Scientist: The target is a putative N-acetylmuramoyl-L-alanine amidase from a viral metagenome: MPVPFVDMRAELVALAGGDFVRRELTSECAIVLHYWGCPPLEQGVHEAAMATFHHHFVNNGWPNIGYHYHVSWPDGAVAYVGDVFTARANVSGLNHLAIGICVEGDLKGDIPDAVIEGVRCAIGSIHAEVVRRMGDKGQFVYGLPIYGHKEFALPGHGTVCPGPGGMRIVEALRVC

The starting minibinder is: GKEEKIKKLKEYIEEMKKDKENSVYIFGYFFLLYVKVKREYPEAEKEIKKLLDEAIEVLKKQGKDSKDILNGALGIN

Co-folded model of the target and the binder:
């Protein structure tokens, strides 16, 4: 069964009236997994993405949603929410090099297989987007490892994101 | 290998010192490599942590505040 997927980029740009700035990519980049860190809505990926968008755009005043992809809990549906070739706000110290995937919820308990497959689908979409845009120069993308946000903690600004459950997803999908 | 990557970490720090205008941007490359080394060579963590502290101190001396570092290169391509 294919993973449900929706491209929300145009919708969110229209709602925000703009977007983050564009960037170029090289092999010096990282796919970084995030979570909400709070209970899920369980209302599907469009609702999850809209909740995150409201938090980032309305409450924080950011140009748009800070992630590139959103994965819903527990069904594992995927929303493409921020163009991979934009520098967005999801990893302090690394925003120009990070590609962020956020899973709805706090990831407590057993992780549904569908959620893991959703993250895998998001990684596949990153691969497809980079290759489509860059051609042969984008082939590095197939070797990119996935990290958890906490691996990029700065001194005095630590985070538990994406939690123990999120780190289990990272380990299950780890390339290197 | 490990020694080459640690050497590269030190080179990024020197580049940050020389290029104050782009130092936050260069820090991103340092930080990515730092995390890669920490993951691949856990035994090096104590040594490279000193390099991370040094890189952050360079930014502080250049007048880059916590918001500059935390927000990364937002608006930079």
């Amino acid at each position: 069964m294919p993973v449900p997927f929706v491209d929300m980029r145009a919708e969110l740009v229209a709602l925000a009236g703009g977007d983050f700035v564009r960037r170029e990519l090289t092999s010096e980049c990282a796919i970084v997994l995030h979570y909400w860190g709070c209970p899920p809505l369980e209302q599907g990926v469009h609702e999850a993405a809209m909740a995150t968008f409201h938090h980032h755009f309305v409450n924080n005043g950011w140009p748009n949603i800070g992630y590139h992809y959103h994965v819903s809990w527990p069904d594992g549906a995927v929303a493409y929410v921020g163009d991979v070739f934009t520098a967005r706000a999801n990893v302090s110290g690394l925003n120009h090099l990070a590609i962020g995937i956020c899973v709805e919820g706090d990831l407590k308990g057993d992780i549904p297989d569908a959620v893991i497959e959703g993250v895998r689908c998001a990684i596949g979409s990153i691969h497809a987007e980079v290759v489509r845009r860059m051609g042969d120069k984008g082939q590095f993308v197939y070797g990119l490892p996935i990290y958890g946000h906490k691996e990029f903690a700065l001194p005095g600004h630590g985070t538990v994101c994406p939690g123990p459950g999120g780190m289990r997803i990272v380990e299950a999908l780890r390339v290197c | 290998g490990k020694e080459e990557k640690i050497k590269k970490l030190k080179e990024y720090i020197e580049e940050m010192k020389k290029d104050k205008e782009n130092s936050v941007y260069i820090f991103g490359y340092f930080f990515l490599l730092y995390v890669k080394v920490k993951r691949e060579y856990p035994e090096a963590e104590k040594e490279i942590k000193k390099l991370l502290d040094e890189a952050i101190e360079v930014l502080k001396k250049q007048g880059k505040d916590s918001k500059d570092i935390l927000n990364g290169a937002l608006g930079i391509n």

All structures and binding effects discussed here are computed predictions, not measurements.

The first substitution is G75N, at a binder loop glycine that grazes target V21. Is predicted binding stronger or weaker?

Colleague: Neither; about equal. Asparagine also just brushes V21, so it seems to add little. The starting sequence remains the best design so far.

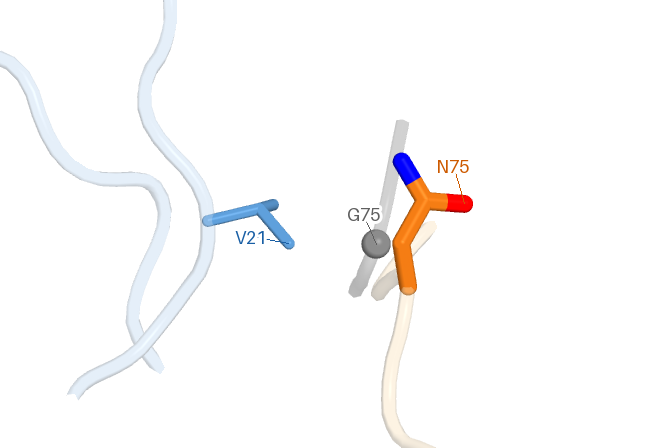
G75N beside target V21, with the old side chain gray, the new one orange and target residues blue. In every panel, a dashed line is a polar contact in that particular model; the text counts only contacts that most of the models share.

Scientist: In L74Q/N77D, the helix 4 leucine lies against target F20, A87, R88, A89 and N95, while loop residue N77 has no lasting contact. Is the pair likely to harm binding?

Colleague: Yes, it is predicted to be harmful. Q74 keeps only N95, and D77 skims target W62. A polar amide probably fills the leucine's niche poorly, though the two substitutions aren't separated.

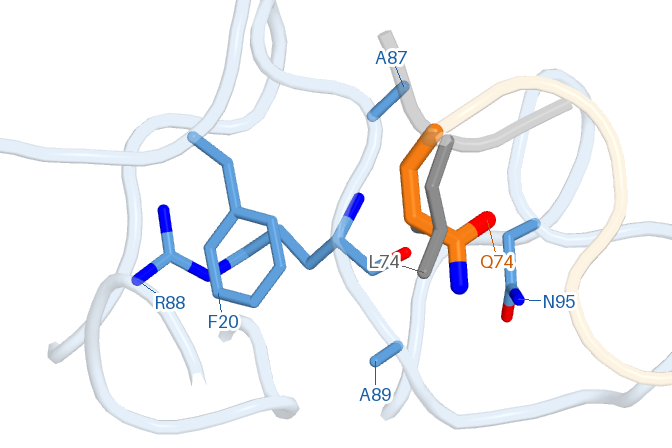
L74Q with target F20, A87, R88, A89 and N95.

Scientist: Binder F27, in helix 2, rests on target L154. How would you characterise the effect of F27D?

Colleague: Very unfavourable: predicted binding suffers greatly, and no reliable bound arrangement emerges. Replacing an aromatic ring with a charge beside a leucine plausibly removes hydrophobic packing and makes shedding water costly.

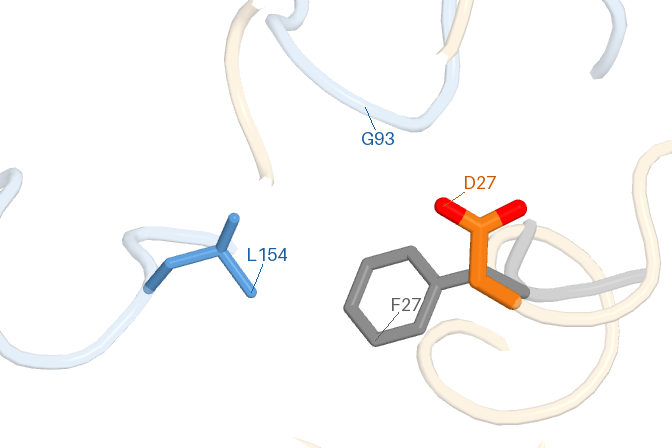
F27D with target G93 and L154.

Scientist: L32V/R39F alters helix 2. L32 contacts target E28, C29 and F152. R39 forms a salt bridge with target E151, hydrogen-bonds to the I146 backbone, and lies against Y147 and the like-charged R174. Stronger or weaker?

Colleague: Much weaker, in the prediction. V32 keeps F152 but trades its other partners for target L94 and L97. F39 still meets Y147 and R174, without the salt bridge or hydrogen bond. Losing those polar links may matter, as may shortening the leucine.

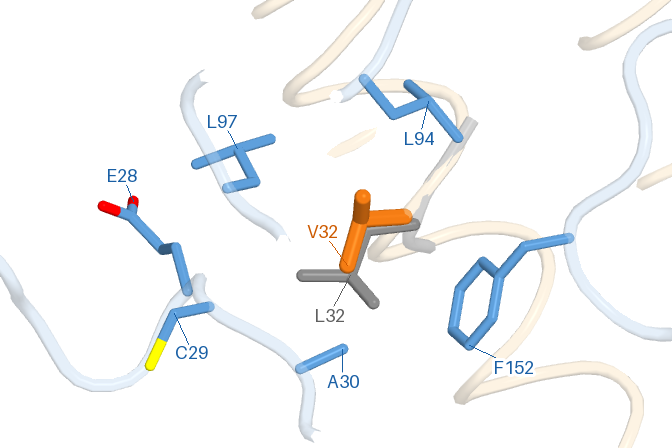
L32V with target E28, C29, L94, L97 and F152.

Scientist: Binder D53, in helix 3, only brushes target P155. Is D53S likely to hurt?

Colleague: No, it is expected to be neutral. Serine makes no persistent target contact, which suggests a peripheral position. The substitution isn't carried forward.

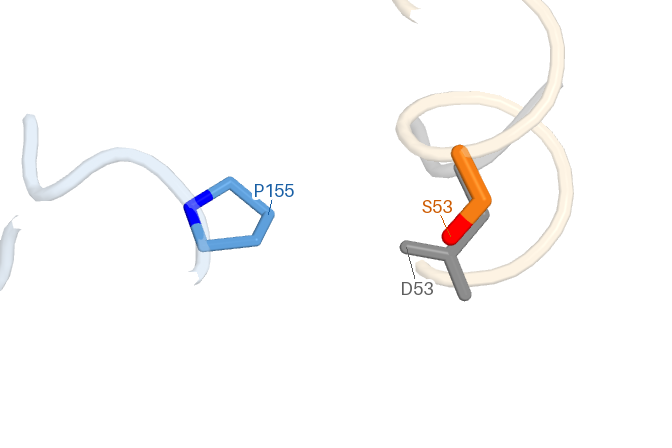
D53S with target P155.

Scientist: L32V/L70Y changes the leucine against target E28, C29 and F152, plus a helix 4 leucine against target S92. What is the effect?

Colleague: Predicted binding suffers badly. V32 again meets target L94, L97 and F152, while Y70 reaches L154 and H157. The binder shifts, taking its F27 off target L154 and its I56 off P155. Both designs containing L32V fare poorly, which casts suspicion on valine without isolating it.

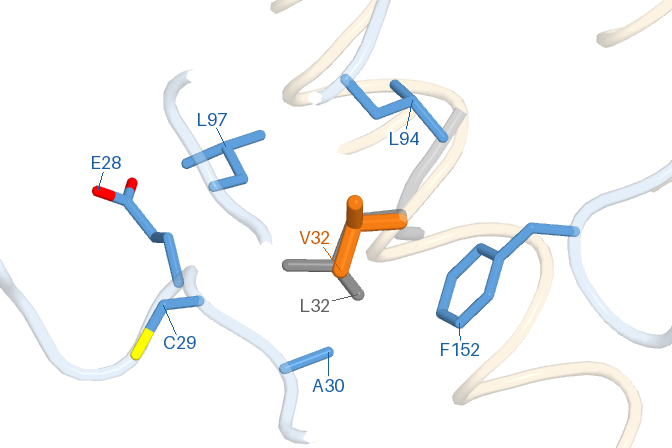
L32V among target E28, C29, A30, L94, L97 and F152.

Scientist: R39Y/G75E replaces the arginine linked to target E151 and I146, and the glycine near target V21. Does binding come out stronger or weaker?

Colleague: Far weaker, as modelled. Y39 retains only target R174, and E75 grazes P63. Like phenylalanine, tyrosine fails to reproduce the arginine's polar links. That is a plausible cause, although the new loop charge could contribute.

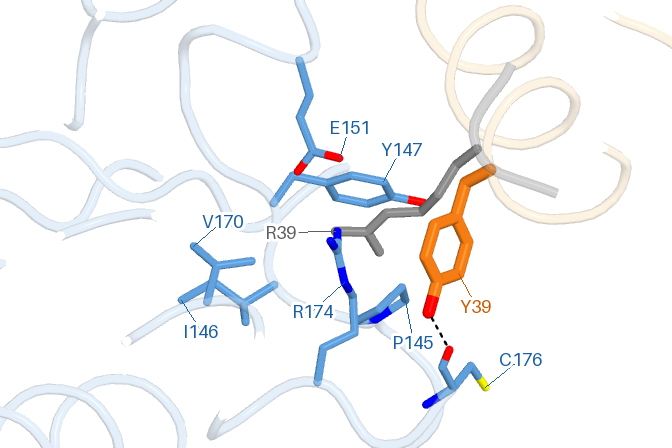
R39Y with target I146, Y147, E151 and R174.

Scientist: Binder Y29, in helix 2, leans on target E28 and L97. Is Y29V likely to be harmful?

Colleague: Yes, binding is predicted to weaken. V29 touches E28 alone. Binder Y25 picks up L97, but binder A73 loses target H96. Valine seems too short to span the surface that the ring covers.

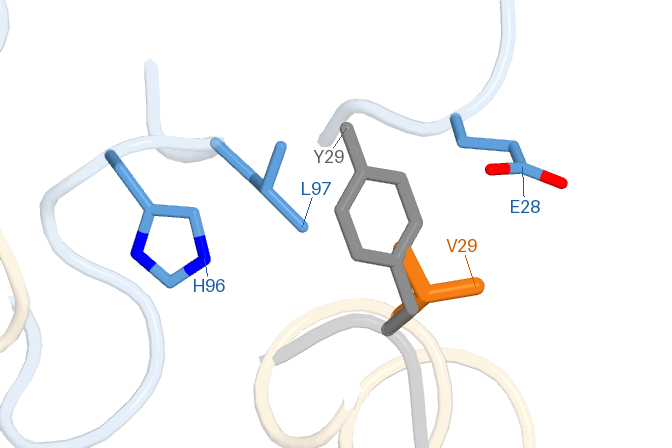
Y29V with target E28, H96 and L97.

Scientist: Binder F31, also in helix 2, sits against target G93, F152 and L154. Characterise the effect of F31Y.

Colleague: Strongly unfavourable for computed binding. Y31 leaves G93, contacts target L94, F152, A153 and L154, and hydrogen-bonds to the A153 backbone. These contacts don't explain so large a loss. Perhaps accommodating a hydroxyl in this nonpolar patch costs more than the bond repays.

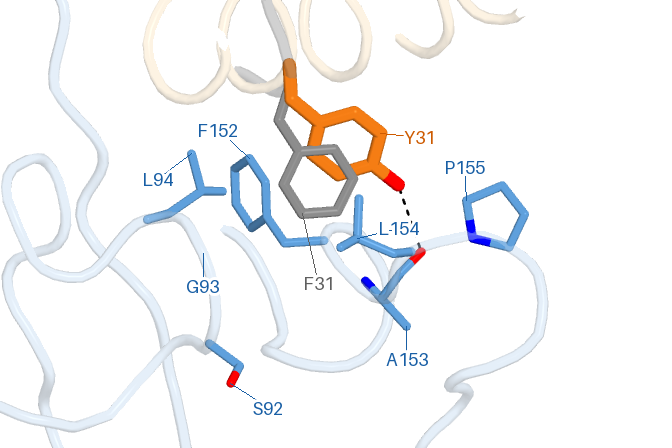
F31Y with target G93, L94, F152, A153 and L154.

Scientist: In G28V/L52F, the helix 2 glycine lightly touches target G93, L94, H96 and L97, and the helix 3 leucine rests on target P155. Stronger or weaker?

Colleague: Predicted binding is much weaker. V28 presses against L94 and H96, and F52 keeps P155, but binder Y25 loses both its packing and its backbone hydrogen bond with H96. Glycine may allow a close approach that valine obstructs, though F52 could share the blame.

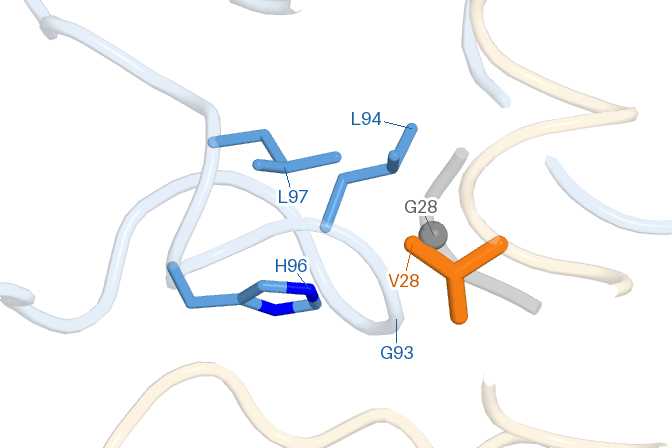
G28V with target G93, L94, H96 and L97.

Scientist: V24F/R39E changes a helix 2 valine that skims target H96, and the arginine that pairs with target E151 beside R174. Is that likely to do harm?

Colleague: Yes, severe harm is predicted. E39 forms a salt bridge with R174 but gives up target E151, I146 and Y147. F24 only grazes target G93 and H96, and the binder shifts. Relieving the like-charge pairing is apparently not enough to offset the losses in this combination.

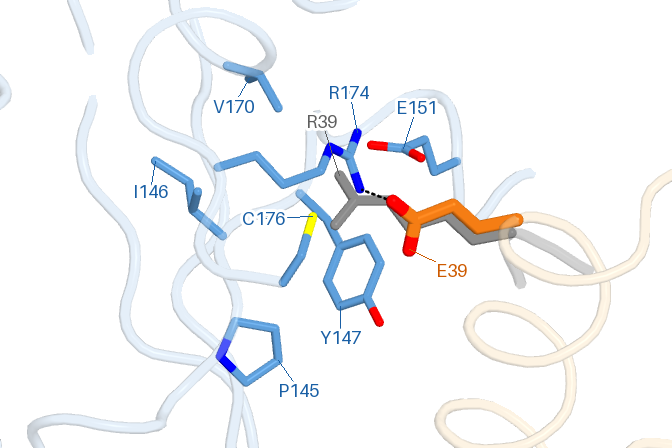
R39E with target I146, Y147, E151 and R174.

Scientist: F31V replaces the ring against target G93, F152 and L154. What does that do to binding?

Colleague: Binding is expected to suffer. V31 contacts only target L94, so the short, branched side chain probably cannot reach across the patch. The starting sequence is still the best design so far.

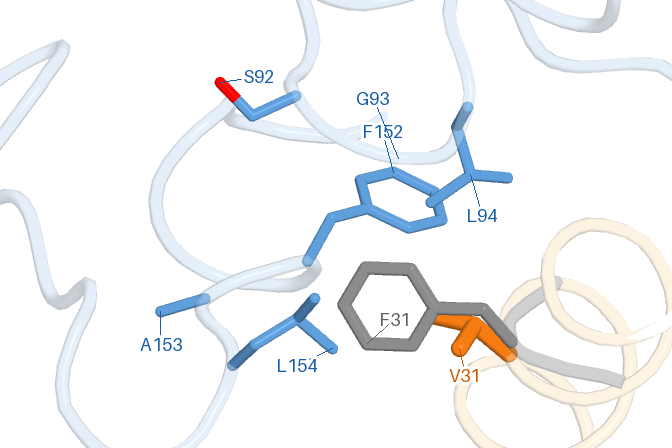
F31V with target G93, L94, F152 and L154.

Scientist: Binder Y25, in helix 2, lies against target H96 and makes a backbone hydrogen bond to it. Is Y25L stronger or weaker?

Colleague: Neither; predicted binding is about equal. Leucine preserves both interactions, suggesting that the aromatic ring is dispensable here. The substitution isn't kept.

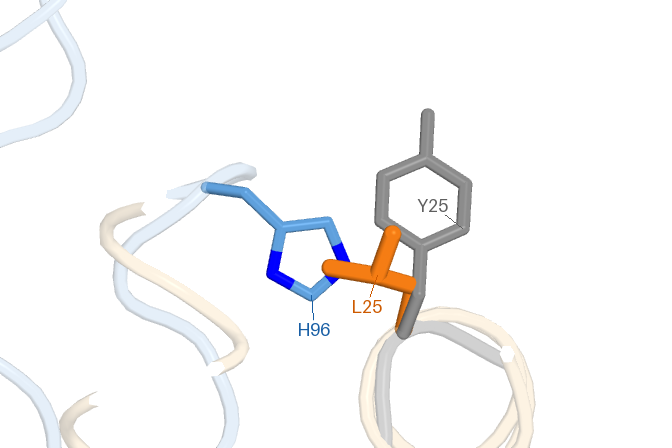
Y25L with target H96.

Scientist: F31L/L70M changes the ring on target G93, F152 and L154, and the leucine on target S92. Is it likely to be harmful?

Colleague: No, it is predicted to be beneficial, and this becomes the best design so far. L31 keeps the ring's partners and adds target L94, while M70 reaches target W62. Leucine may supply the reach that valine lacks without tyrosine's hydroxyl, and flexible methionine suits an aromatic neighbour. Neither substitution can take the credit alone; both carry forward.

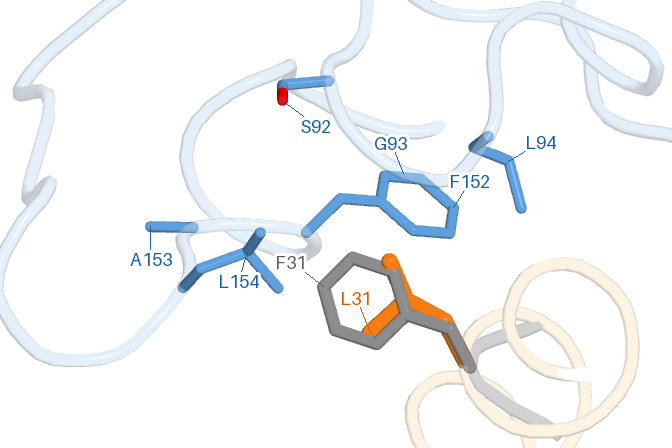
F31L with target G93, L94, F152 and L154.

Scientist: On that background, Y25Q/L32E replaces the tyrosine on target H96 and the leucine on target E28, C29 and F152. How does binding respond?

Colleague: Very unfavourably in the prediction, with no trustworthy placement of the binder. Glutamate would put a negative charge near E28 and the nonpolar F152, which is a plausible problem. The share due to Q25 is unknown.

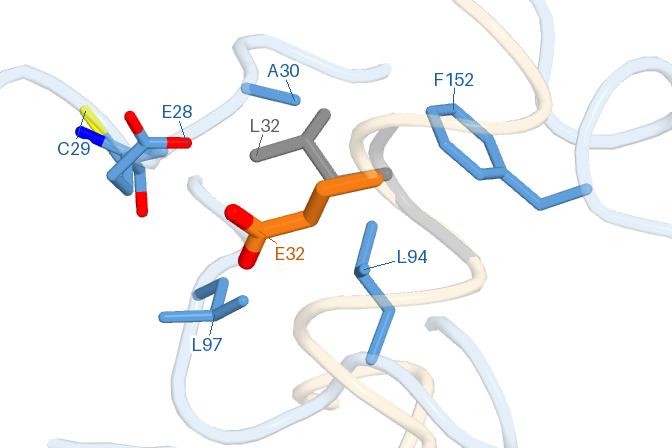
L32E laid onto the earlier design's pose, with target E28, C29, L94, L97 and F152.

Scientist: Binder N71, in helix 4, has no consistent target partner. Does N71Y make binding stronger or weaker?

Colleague: Stronger, as computed, so N71Y joins F31L/L70M in the best design so far. Y71 both lies against target W62 and hydrogen-bonds to it. Binder I69 gains a backbone-to-backbone bond with target G93, and binder M70 adds A89 and S92, although binder L74 loses F20. Tyrosine offers tryptophan both a ring and a polar group, which may help seat the whole helix.

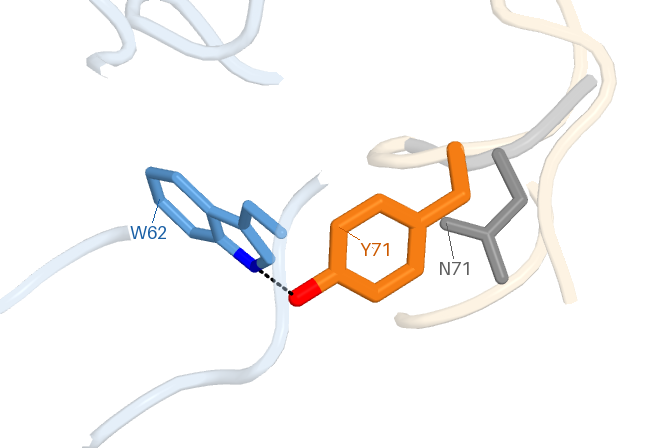
N71Y with target W62.

Scientist: G28F/L74D changes the glycine near target G93, L94, H96 and L97, and the leucine now on target A87, R88, A89 and N95. Is harm likely?

Colleague: Yes, a large loss of binding is predicted. F28 meets G93 and L94, while D74 merely brushes target S92. The binder moves, and its Y25 loses the hydrogen bond to H96. Crowding at position 28 and lost nonpolar packing at 74 could both contribute.

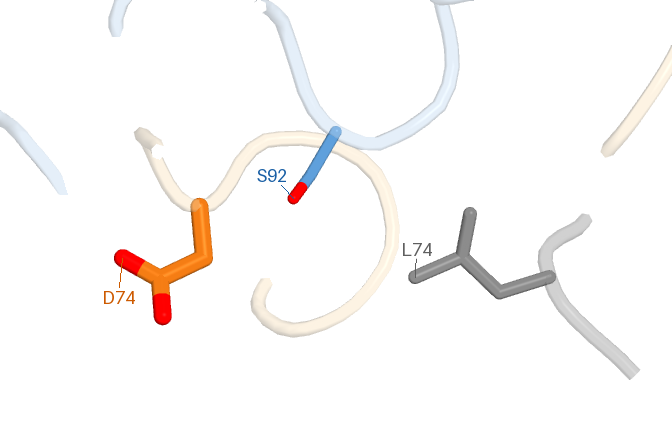
L74D with target S92, the old binder laid onto the new pose.

Scientist: S66D/L74P alters helix 4, where S66 skims target S92 and H157, and L74 covers target A87, R88, A89 and N95. How would you characterise it?

Colleague: Unfavourable: modelled binding suffers, so the pair is dropped. D66 hydrogen-bonds to H157, but P74 contacts only target V21, and binder M70 loses W62 and A89. Proline lacks leucine's reach and can distort a helix, which may outweigh the new bond.

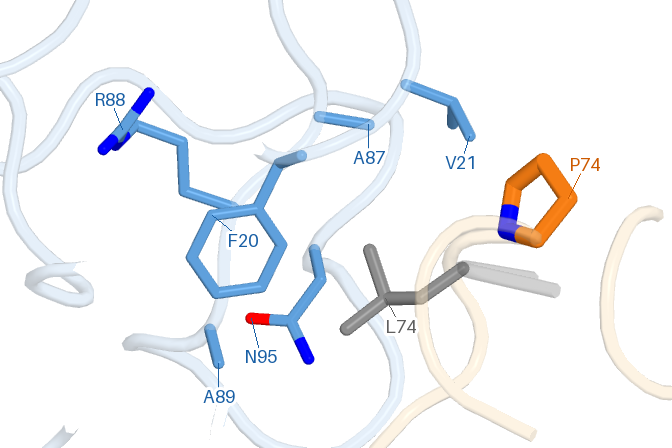
L74P with target V21, A87, R88, A89 and N95.

Scientist: Which design is best overall?

Colleague: The one carrying F31L/L70M/N71Y. It is predicted to bind far better than the start, with a confidently modelled interface. Its sequence is: GKEEKIKKLKEYIEEMKKDKENSVYIFGYFLLLYVKVKREYPEAEKEIKKLLDEAIEVLKKQGKDSKDIMYGALGIN

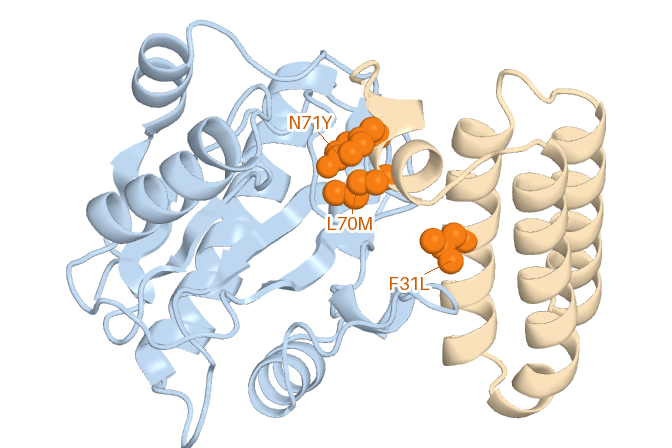
The final complex, with the target pale blue, the binder pale orange and the F31L/L70M/N71Y side chains as orange spheres.

Scientist: What does this target want from a binder?

Colleague: The predictions favour an interface carried by binder helices 2 and 4. On helix 2, they favour nonpolar side chains with enough reach: F27, L31 and L32 around target G93, F152 and L154, with V35 beside Y147 and Y29 spanning E28 and L97. They also favour a tiny residue at binder position 28, and arginine at 39 to engage target E151 and the I146 backbone. The evidence for positions 28, 32 and 39 comes only from paired substitutions.

On helix 4, the clearest gain is tyrosine at 71 against target W62. Paired substitutions also support flexible methionine at 70, and leucine at 74 against target A87, R88, A89 and N95. Helix 3 adds L52 and I56 on target P155, while binder positions 25, 53 and 75 tolerate the single substitutions tried.

The predictions argue against negative charge at binder positions 27, 32 and 74, bulk at 28, valine at 29, 31 or 32, tyrosine at 31, and glutamine or proline at 74. They favour new hydrogen bonds and salt bridges only where the surrounding fit is preserved, since several designs gain one and still lose predicted binding.